Mutating a minibinder against bacterial single-stranded DNA-binding protein

The target is a bacterial single-stranded DNA-binding protein: MPEQNYVLIAGRLTRDPELRFTQKGLPVCSFDVAVNRRYKDQATGEWKDDTTYVPVTVWGPMGEKCKERVKKGSPVHVEGRLSSSDYVDKTGQKRKVIRLVAKRVQFLAVATPGETSGAPETAETEAATDKASDSSGIEEVPF

The starting design is a two-helix minibinder of 72 residues: SSPAEQAAYLARARQLMREFGDMDNVMERMMARLNRGARRGRFDARLFRRHRRLRRRFDARMDELMRVMDQL

Co-folded model of the target and the binder:
């Protein structure tokens, strides 16, 4: 049986991310992503919204970065795998929840108008020199 | 699993998480450089290929971390 489990979503956080540590001290960040789509109702001709809420889990330093960089309403792109887990609801019943365990999170922010011109004109000459130096530094990636 | 096996899985998980931090930081810097070049009409194909190779290594390490976490 092929081992295929891959999910891509884009949306906005519904609440601030929560950073926690497991009993063994491993960092984990949790948040929900609201994934919206619009569709035209064939019967009425009206545009309607359909929102899917996806719980996301991000392990380790990536999770710590999420806690630092995103908040309620932040737009993100998340890719990862679905995982199921159990919990006990308010009535004492065992329930399953599906969540997205992130492989990658991208922070989708637009630059402010001032930042679109952020490099000084002299930096373009220095950027060419810096690009040559950076190519050398890239060859020394510590992995 | 035994306490010794659990300690080994935990140590591996921490090592992998440390490697993720390093790889992610390097990839972020590479992408920032590629984006600056693109805004100036430049494309550094050598840097792009290095970023792609590092992305593949990152994905393989993430797959291993998910397996290790299943043991904890």
């Amino acid at each position: 049986m092929p081992e295929q489990n891959y999910v891509l979503i884009a949306g906005r956080l519904t609440r601030d991310p929560e950073l926690r540590f497991t009993q063994k001290g491993l960092p984990v960040c949790s948040f929900d992503v609201a994934v919206n789509r619009r569709y035209k109702d064939q019967a009425t001709g009206e545009w309607k919204d359909d929102t899917t809420y996806v719980p996301v889990t991000v392990w380790g330093p990536m999770g710590e970065k999420c806690k630092e960089r995103v908040k309620k309403g932040s737009p993100v792109h998340v890719e990862g795998r679905l995982s199921s887990s159990d919990y006990v609801d308010k009535t004492g019943q065992k329930r399953k929840v599906i969540r997205l365990v992130a492989k990658r999170v991208q922070f989708l922010a637009v630059a402010t108008p001032g930042e679109t011109s952020g490099a000084p004109e002299t930096a373009e000459t220095e950027a060419a020199t810096d690009k040559a130096s950076d190519s050398s530094g890239i060859e020394e990636v510590p992995f | 699993s035994s306490p010794a096996e659990q300690a080994a899985y935990l140590a591996r998980a921490r090592q992998l998480m440390r490697e993720f931090g390093d790889m992610d930081n390097v990839m972020e810097r590479m992408m920032a450089r590629l984006n600056r070049g693109a805004r100036r009409g430049r494309f550094d194909a050598r840097l792009f290929r290095r970023h792609r190779r590092l992305r593949r290594r990152f994905d393989a390490r993430m797959d291993e971390l998910m397996r290790v976490m299943d043991q904890l």

The target site combines strands, helices and loops. It offers nonpolar side chains such as Leu26, Trp59, Met62 and Val101, basic ones such as Lys65, Arg81, Lys103 and Arg104, and an acidic stretch toward the C terminus. Nothing here is measured in an experiment: both the structures and the effects on binding are computational predictions. Each candidate is made from the best design so far, called the reference, and compared with it.

1. D22A removes a negative charge from the binder's first helix. The starting design cannot be placed reliably on the target, so Asp22 has no assignable partner. The mutation is predicted to be neutral and is not kept. The placement remains uncertain, leaving no contacts to interpret.

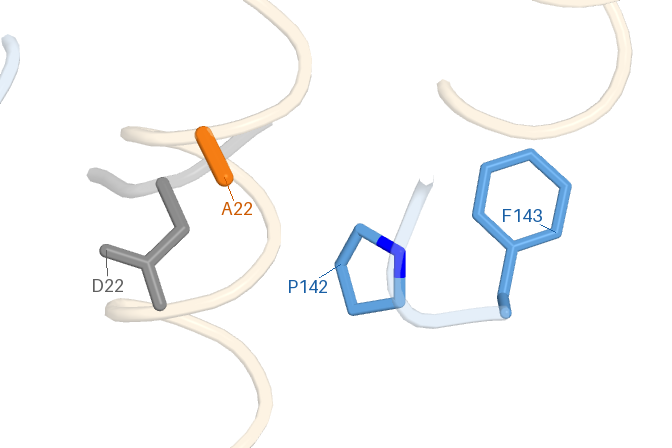
D22A is shown with the old side chain in gray, the new one in orange, and target Pro142 and Phe143 in blue. In every panel, a dashed line is a polar contact in that particular model; some don't hold up in repeat predictions, and the text doesn't count them.

2. L72Q makes the binder's last residue polar, again with no dependable view of what the leucine touches. This candidate scores below the reference and is dropped. It also lacks a settled binding position, so contacts cannot explain the decline.

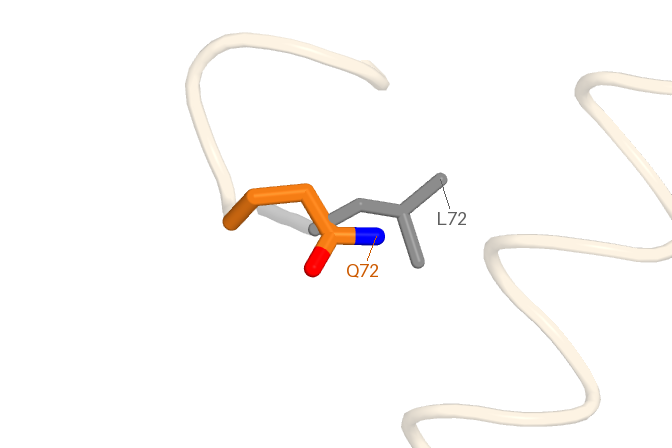
L72Q, with the old binder overlaid on the new pose and no target residue near enough to draw.

3. R40Q replaces a first-helix arginine, whose partners are likewise unknown, with an uncharged amide. Predicted binding is essentially unchanged, and the arrangement of the complex is still in doubt. The starting design remains the reference.

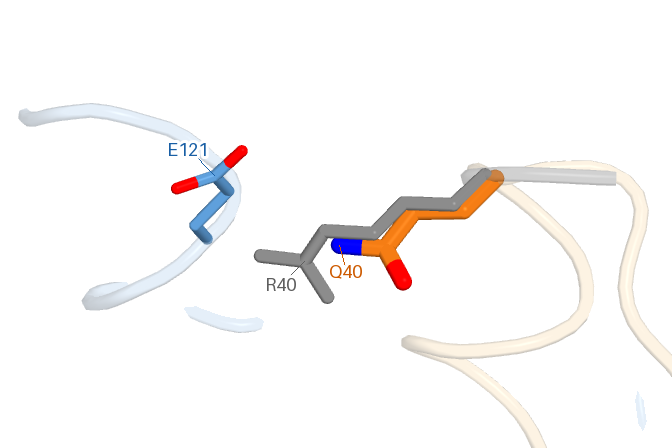
R40Q near target Glu121, with the old binder overlaid on the new pose.

4. M31E puts an acid on the first helix in place of a methionine with no reliably modelled contacts. The modelled interface improves, and this candidate becomes the reference. The binder now has a defined position, in which Glu31 forms a salt bridge with target Arg104 and a hydrogen bond with target Gln106. Such pairing, which methionine cannot supply, probably helps fix the helix against this strand.

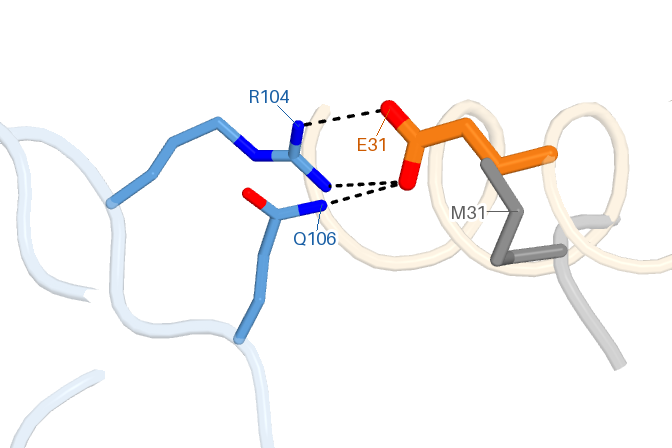
M31E beside target Arg104 and Gln106.

5. M62F introduces an aromatic ring on the second helix, where the binder's Met62 rests against target Lys103. Predicted binding is much stronger, and the mutation is carried forward. Phe62 lies against target Arg81 and Ala102 as well as Lys103. The binder also moves, bringing its Phe20 onto target Lys103 and breaking a hydrogen bond between its Arg55 and target Tyr6. Arginine and lysine have long hydrocarbon stems, and a broad, rigid ring plausibly covers these and the neighboring alanine better than methionine does.

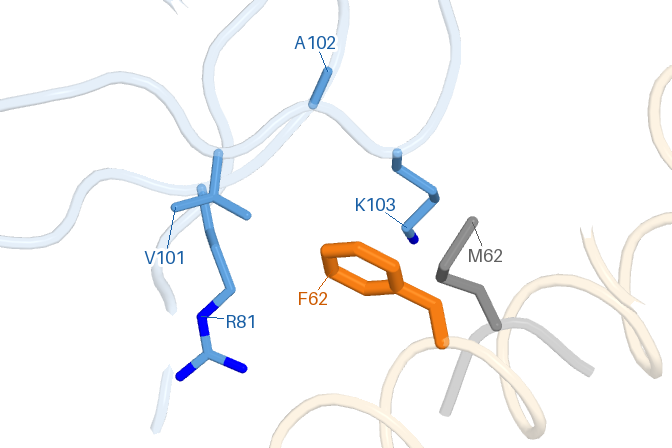
M62F among target Arg81, Val101, Ala102 and Lys103.

6. F20R and R55K are made together. Binder Phe20 contacts target Met62 and Lys103, while binder Arg55 pairs with target Glu79 but lies near the positive charges of target Lys103 and Arg104. The pair is predicted to be beneficial, and both mutations enter the reference. In a shifted pose, Arg20 keeps the Met62 contact and hydrogen-bonds to the Lys103 backbone, and Lys55 keeps the salt bridge without the close like charges. Binder Phe58 and Phe62 reach target Met62 and Val101, respectively, although binder Asp59 loses its salt bridge to Lys103. Reduced repulsion and added packing may both help, but neither mutation can be credited alone.

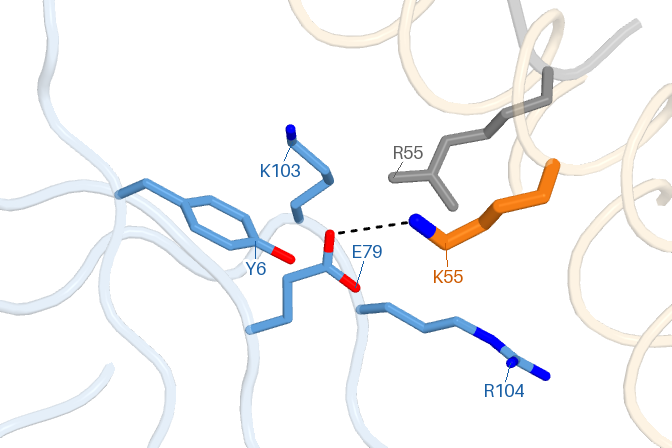
R55K with target Tyr6, Glu79, Lys103 and Arg104.

7. R53I changes a second-helix arginine that has no persistent contact with the target. The candidate scores level with the reference and is set aside. Ile53 finds no partner either, suggesting that this position lies outside the interface. The salt bridge from binder Asp59 to target Lys103 returns without evident benefit.

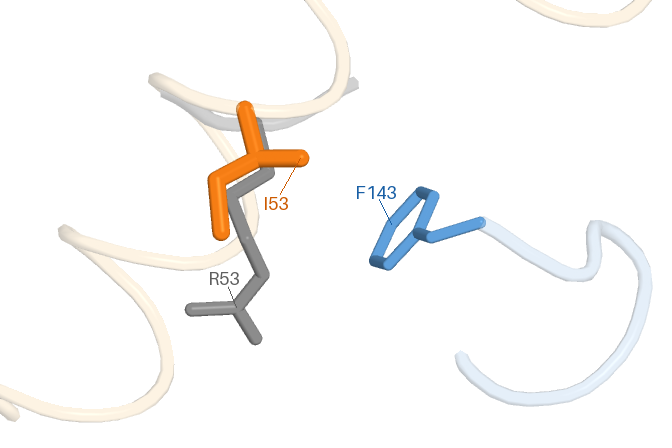
R53I with target Phe143.

8. R50I makes the same substitution one helical turn earlier, where Arg50 only grazes target Ile138. The predicted effect is neutral, so the reference stands. The binder shifts and Ile50 makes no lasting contact, which suggests that the original touch contributes little.

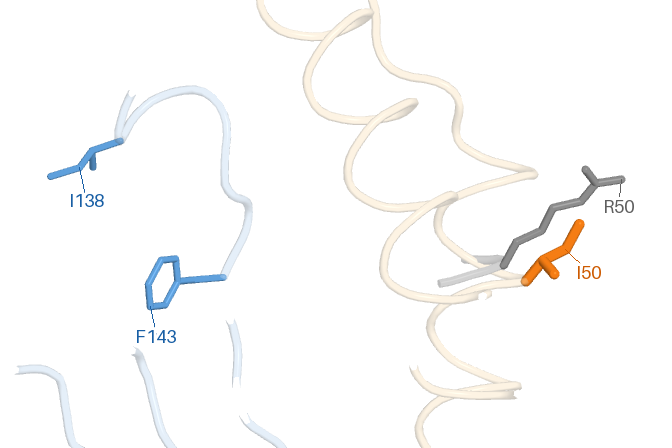
R50I with target Ile138 and Phe143.

9. R33H shortens a first-helix side chain that lies against target Asp134 and forms a salt bridge with it. Predicted binding holds steady, and the mutation is not adopted. As the binder adjusts, His33 settles against target Thr129 instead. Either the new contact compensates or the salt bridge is worth little.

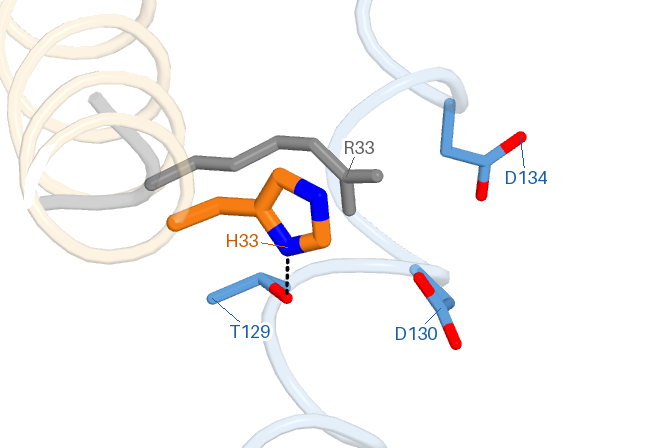
R33H near target Thr129, Asp130 and Asp134.

10. M17W and M66W place a tryptophan on each helix. Binder Met17 sits against target Leu26, Trp59 and Gly60, and binder Met66 against target Arg81 and Val101. The modelled interface deteriorates sharply, and the candidate is rejected. Both rings retain those partners, with Trp17 adding target Pro61 and Trp66 adding target Ser83. However, the binder moves, and its Arg20 and Asp24 no longer pack against target Met62. One or both rings may be too bulky for the helices to seat closely.

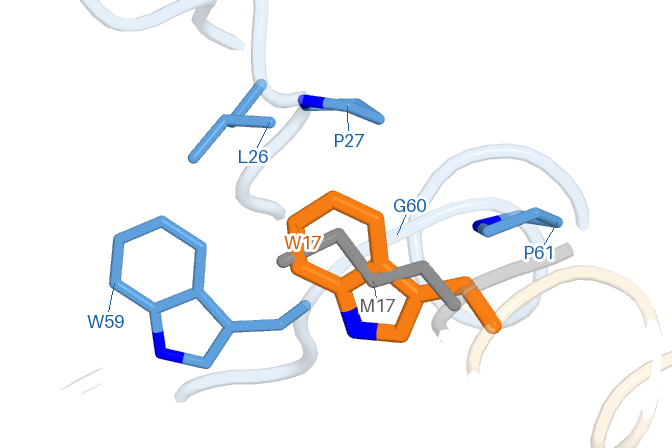
M17W with target Leu26, Pro27, Trp59, Gly60 and Pro61.

11. R33L exchanges the arginine paired with target Asp134 for a nonpolar residue. This candidate scores about the same as the reference, which is retained. The pose changes, and Leu33 has no regular partner. Since nothing at this position replaces the salt bridge, it is probably dispensable, as charge pairs exposed to water often are.

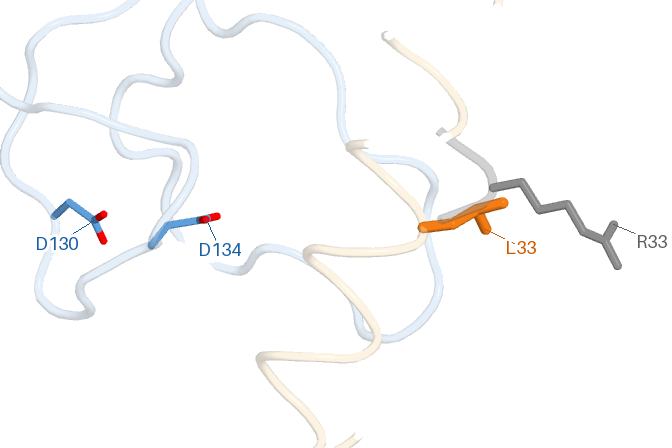
R33L with target Asp130 and Asp134.

12. L72F enlarges the binder's terminal leucine, which brushes target Lys24 and Leu26. The mutation is predicted to be neutral and is left behind. Phe72 makes fuller contact with both residues, but the binder shifts and its Met69 comes off Leu26. One contact may simply be traded for another.

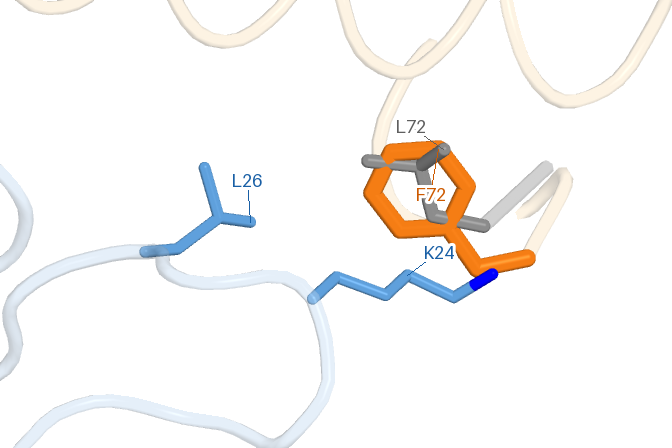
L72F beside target Lys24 and Leu26.

13. M17L and R40K are both conservative substitutions. Binder Met17 covers target Leu26, Trp59 and Gly60, and binder Arg40 forms a salt bridge with target Glu126. Predicted binding is about as strong as before, and the reference is unchanged. Leu17 holds Trp59 and Gly60 but not Leu26, Lys40 has no stable partner, and a shift takes binder Arg20 off target Met62. A medium-sized nonpolar residue seems sufficient at position 17, and the Glu126 pairing appears optional, although opposing effects could be cancelling.

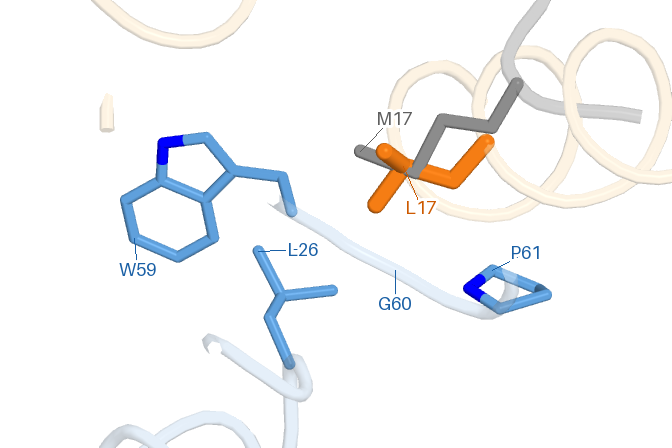
M17L with target Leu26, Trp59, Gly60 and Pro61.

14. H51Y replaces a second-helix histidine that does not consistently reach the target. The modelled interface neither improves nor deteriorates, so histidine stays. Tyr51 does form a hydrogen bond with target Arg104, but this may only repay the cost of taking both groups away from water.

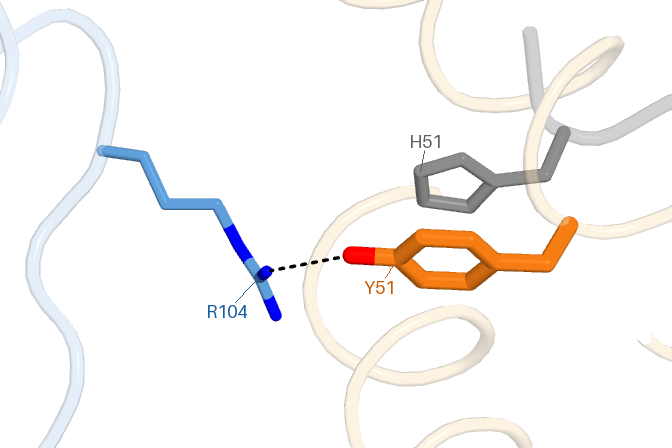
H51Y beside target Arg104.

15. R57L removes a second-helix charge that makes only glancing contact with target Phe143. The candidate scores on a par with the reference and is not kept. Leu57 does not engage the target, consistent with a peripheral position.

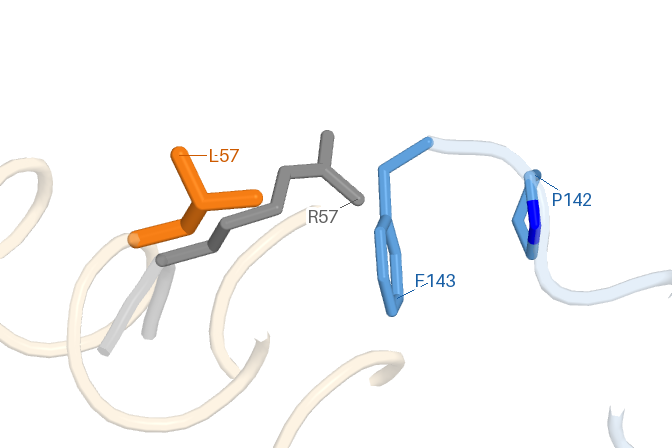
R57L with target Pro142 and Phe143.

16. M17H and D24V alter the polarity of two first-helix positions. Binder Met17 lies on target Leu26, Trp59 and Gly60, while binder Asp24 touches target Met62 and forms salt bridges with target Lys65 and Arg104. The pair is predicted to destabilize the complex greatly and is discarded. His17 trades Leu26 for target Pro61, and Val24 only skims Met62 and Arg104. As the binder moves, its Asn25 and Glu28 lose their bonds to Lys65 and its Met27 leaves Arg104, although its Leu72 gains packing against target Lys24. Disruption of the polar network is a likely cause, but histidine on a nonpolar patch may also contribute.

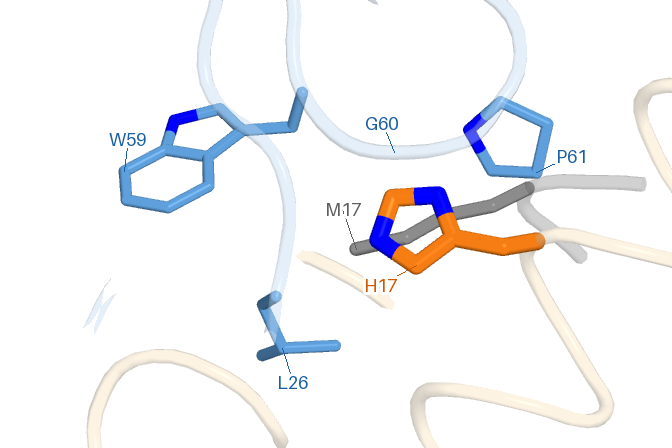
M17H with target Leu26, Trp59, Gly60 and Pro61.

17. R20M replaces the arginine that rests on target Met62 and hydrogen-bonds to the backbone of target Lys103. The mutation is predicted to be neutral, leaving the reference in place. Met20 touches both residues only lightly. In the altered pose, binder Asp59 regains its salt bridge with Lys103, while binder Lys55 approaches that same positive charge. These changes may balance, and arginine does not appear essential at position 20.

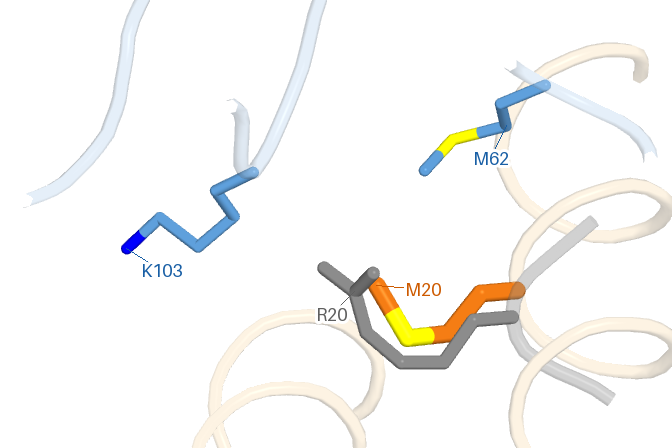
R20M near target Met62 and Lys103.

The best design overall is candidate 6, carrying F20R, M31E, R55K and M62F. It scores far above the start, and its interface is predicted with confidence.

Its sequence is: SSPAEQAAYLARARQLMRERGDMDNVMERMEARLNRGARRGRFDARLFRRHRRLKRRFDARFDELMRVMDQL

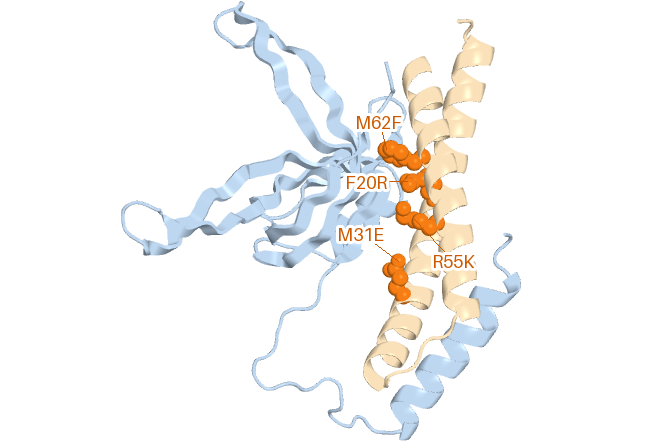
The final complex, with the target in pale blue, the binder in pale orange and the side chains that differ from the start as orange spheres.

Against this target, the predictions favor acidic residues on the binder's first helix, facing target Lys65, Arg69 and Arg104. Glu31 has the most direct support, while Asp24 and Glu28 extend the modelled network. On the second helix, they favor phenylalanine at position 62, spread over target Arg81, Val101, Ala102 and Lys103 and flanked by binder Phe58 and Met66. Lysine at 55, opposite target Glu79, is favored in combination with arginine at 20, where methionine serves about equally well. Position 17 appears suited to a medium-sized nonpolar side chain against target Trp59 and Gly60.

The predictions argue against paired tryptophans at 17 and 66, and against combining histidine at 17 with valine at 24. Glutamine at 72 is also disfavored, though only tested in the poorly placed starting design. The mutations tried at binder positions 33, 40, 50, 51, 53 and 57 make little difference, so predicted binding seems to rest on close nonpolar packing and complementary charge at the center of the site, with little help from the target's acidic tail.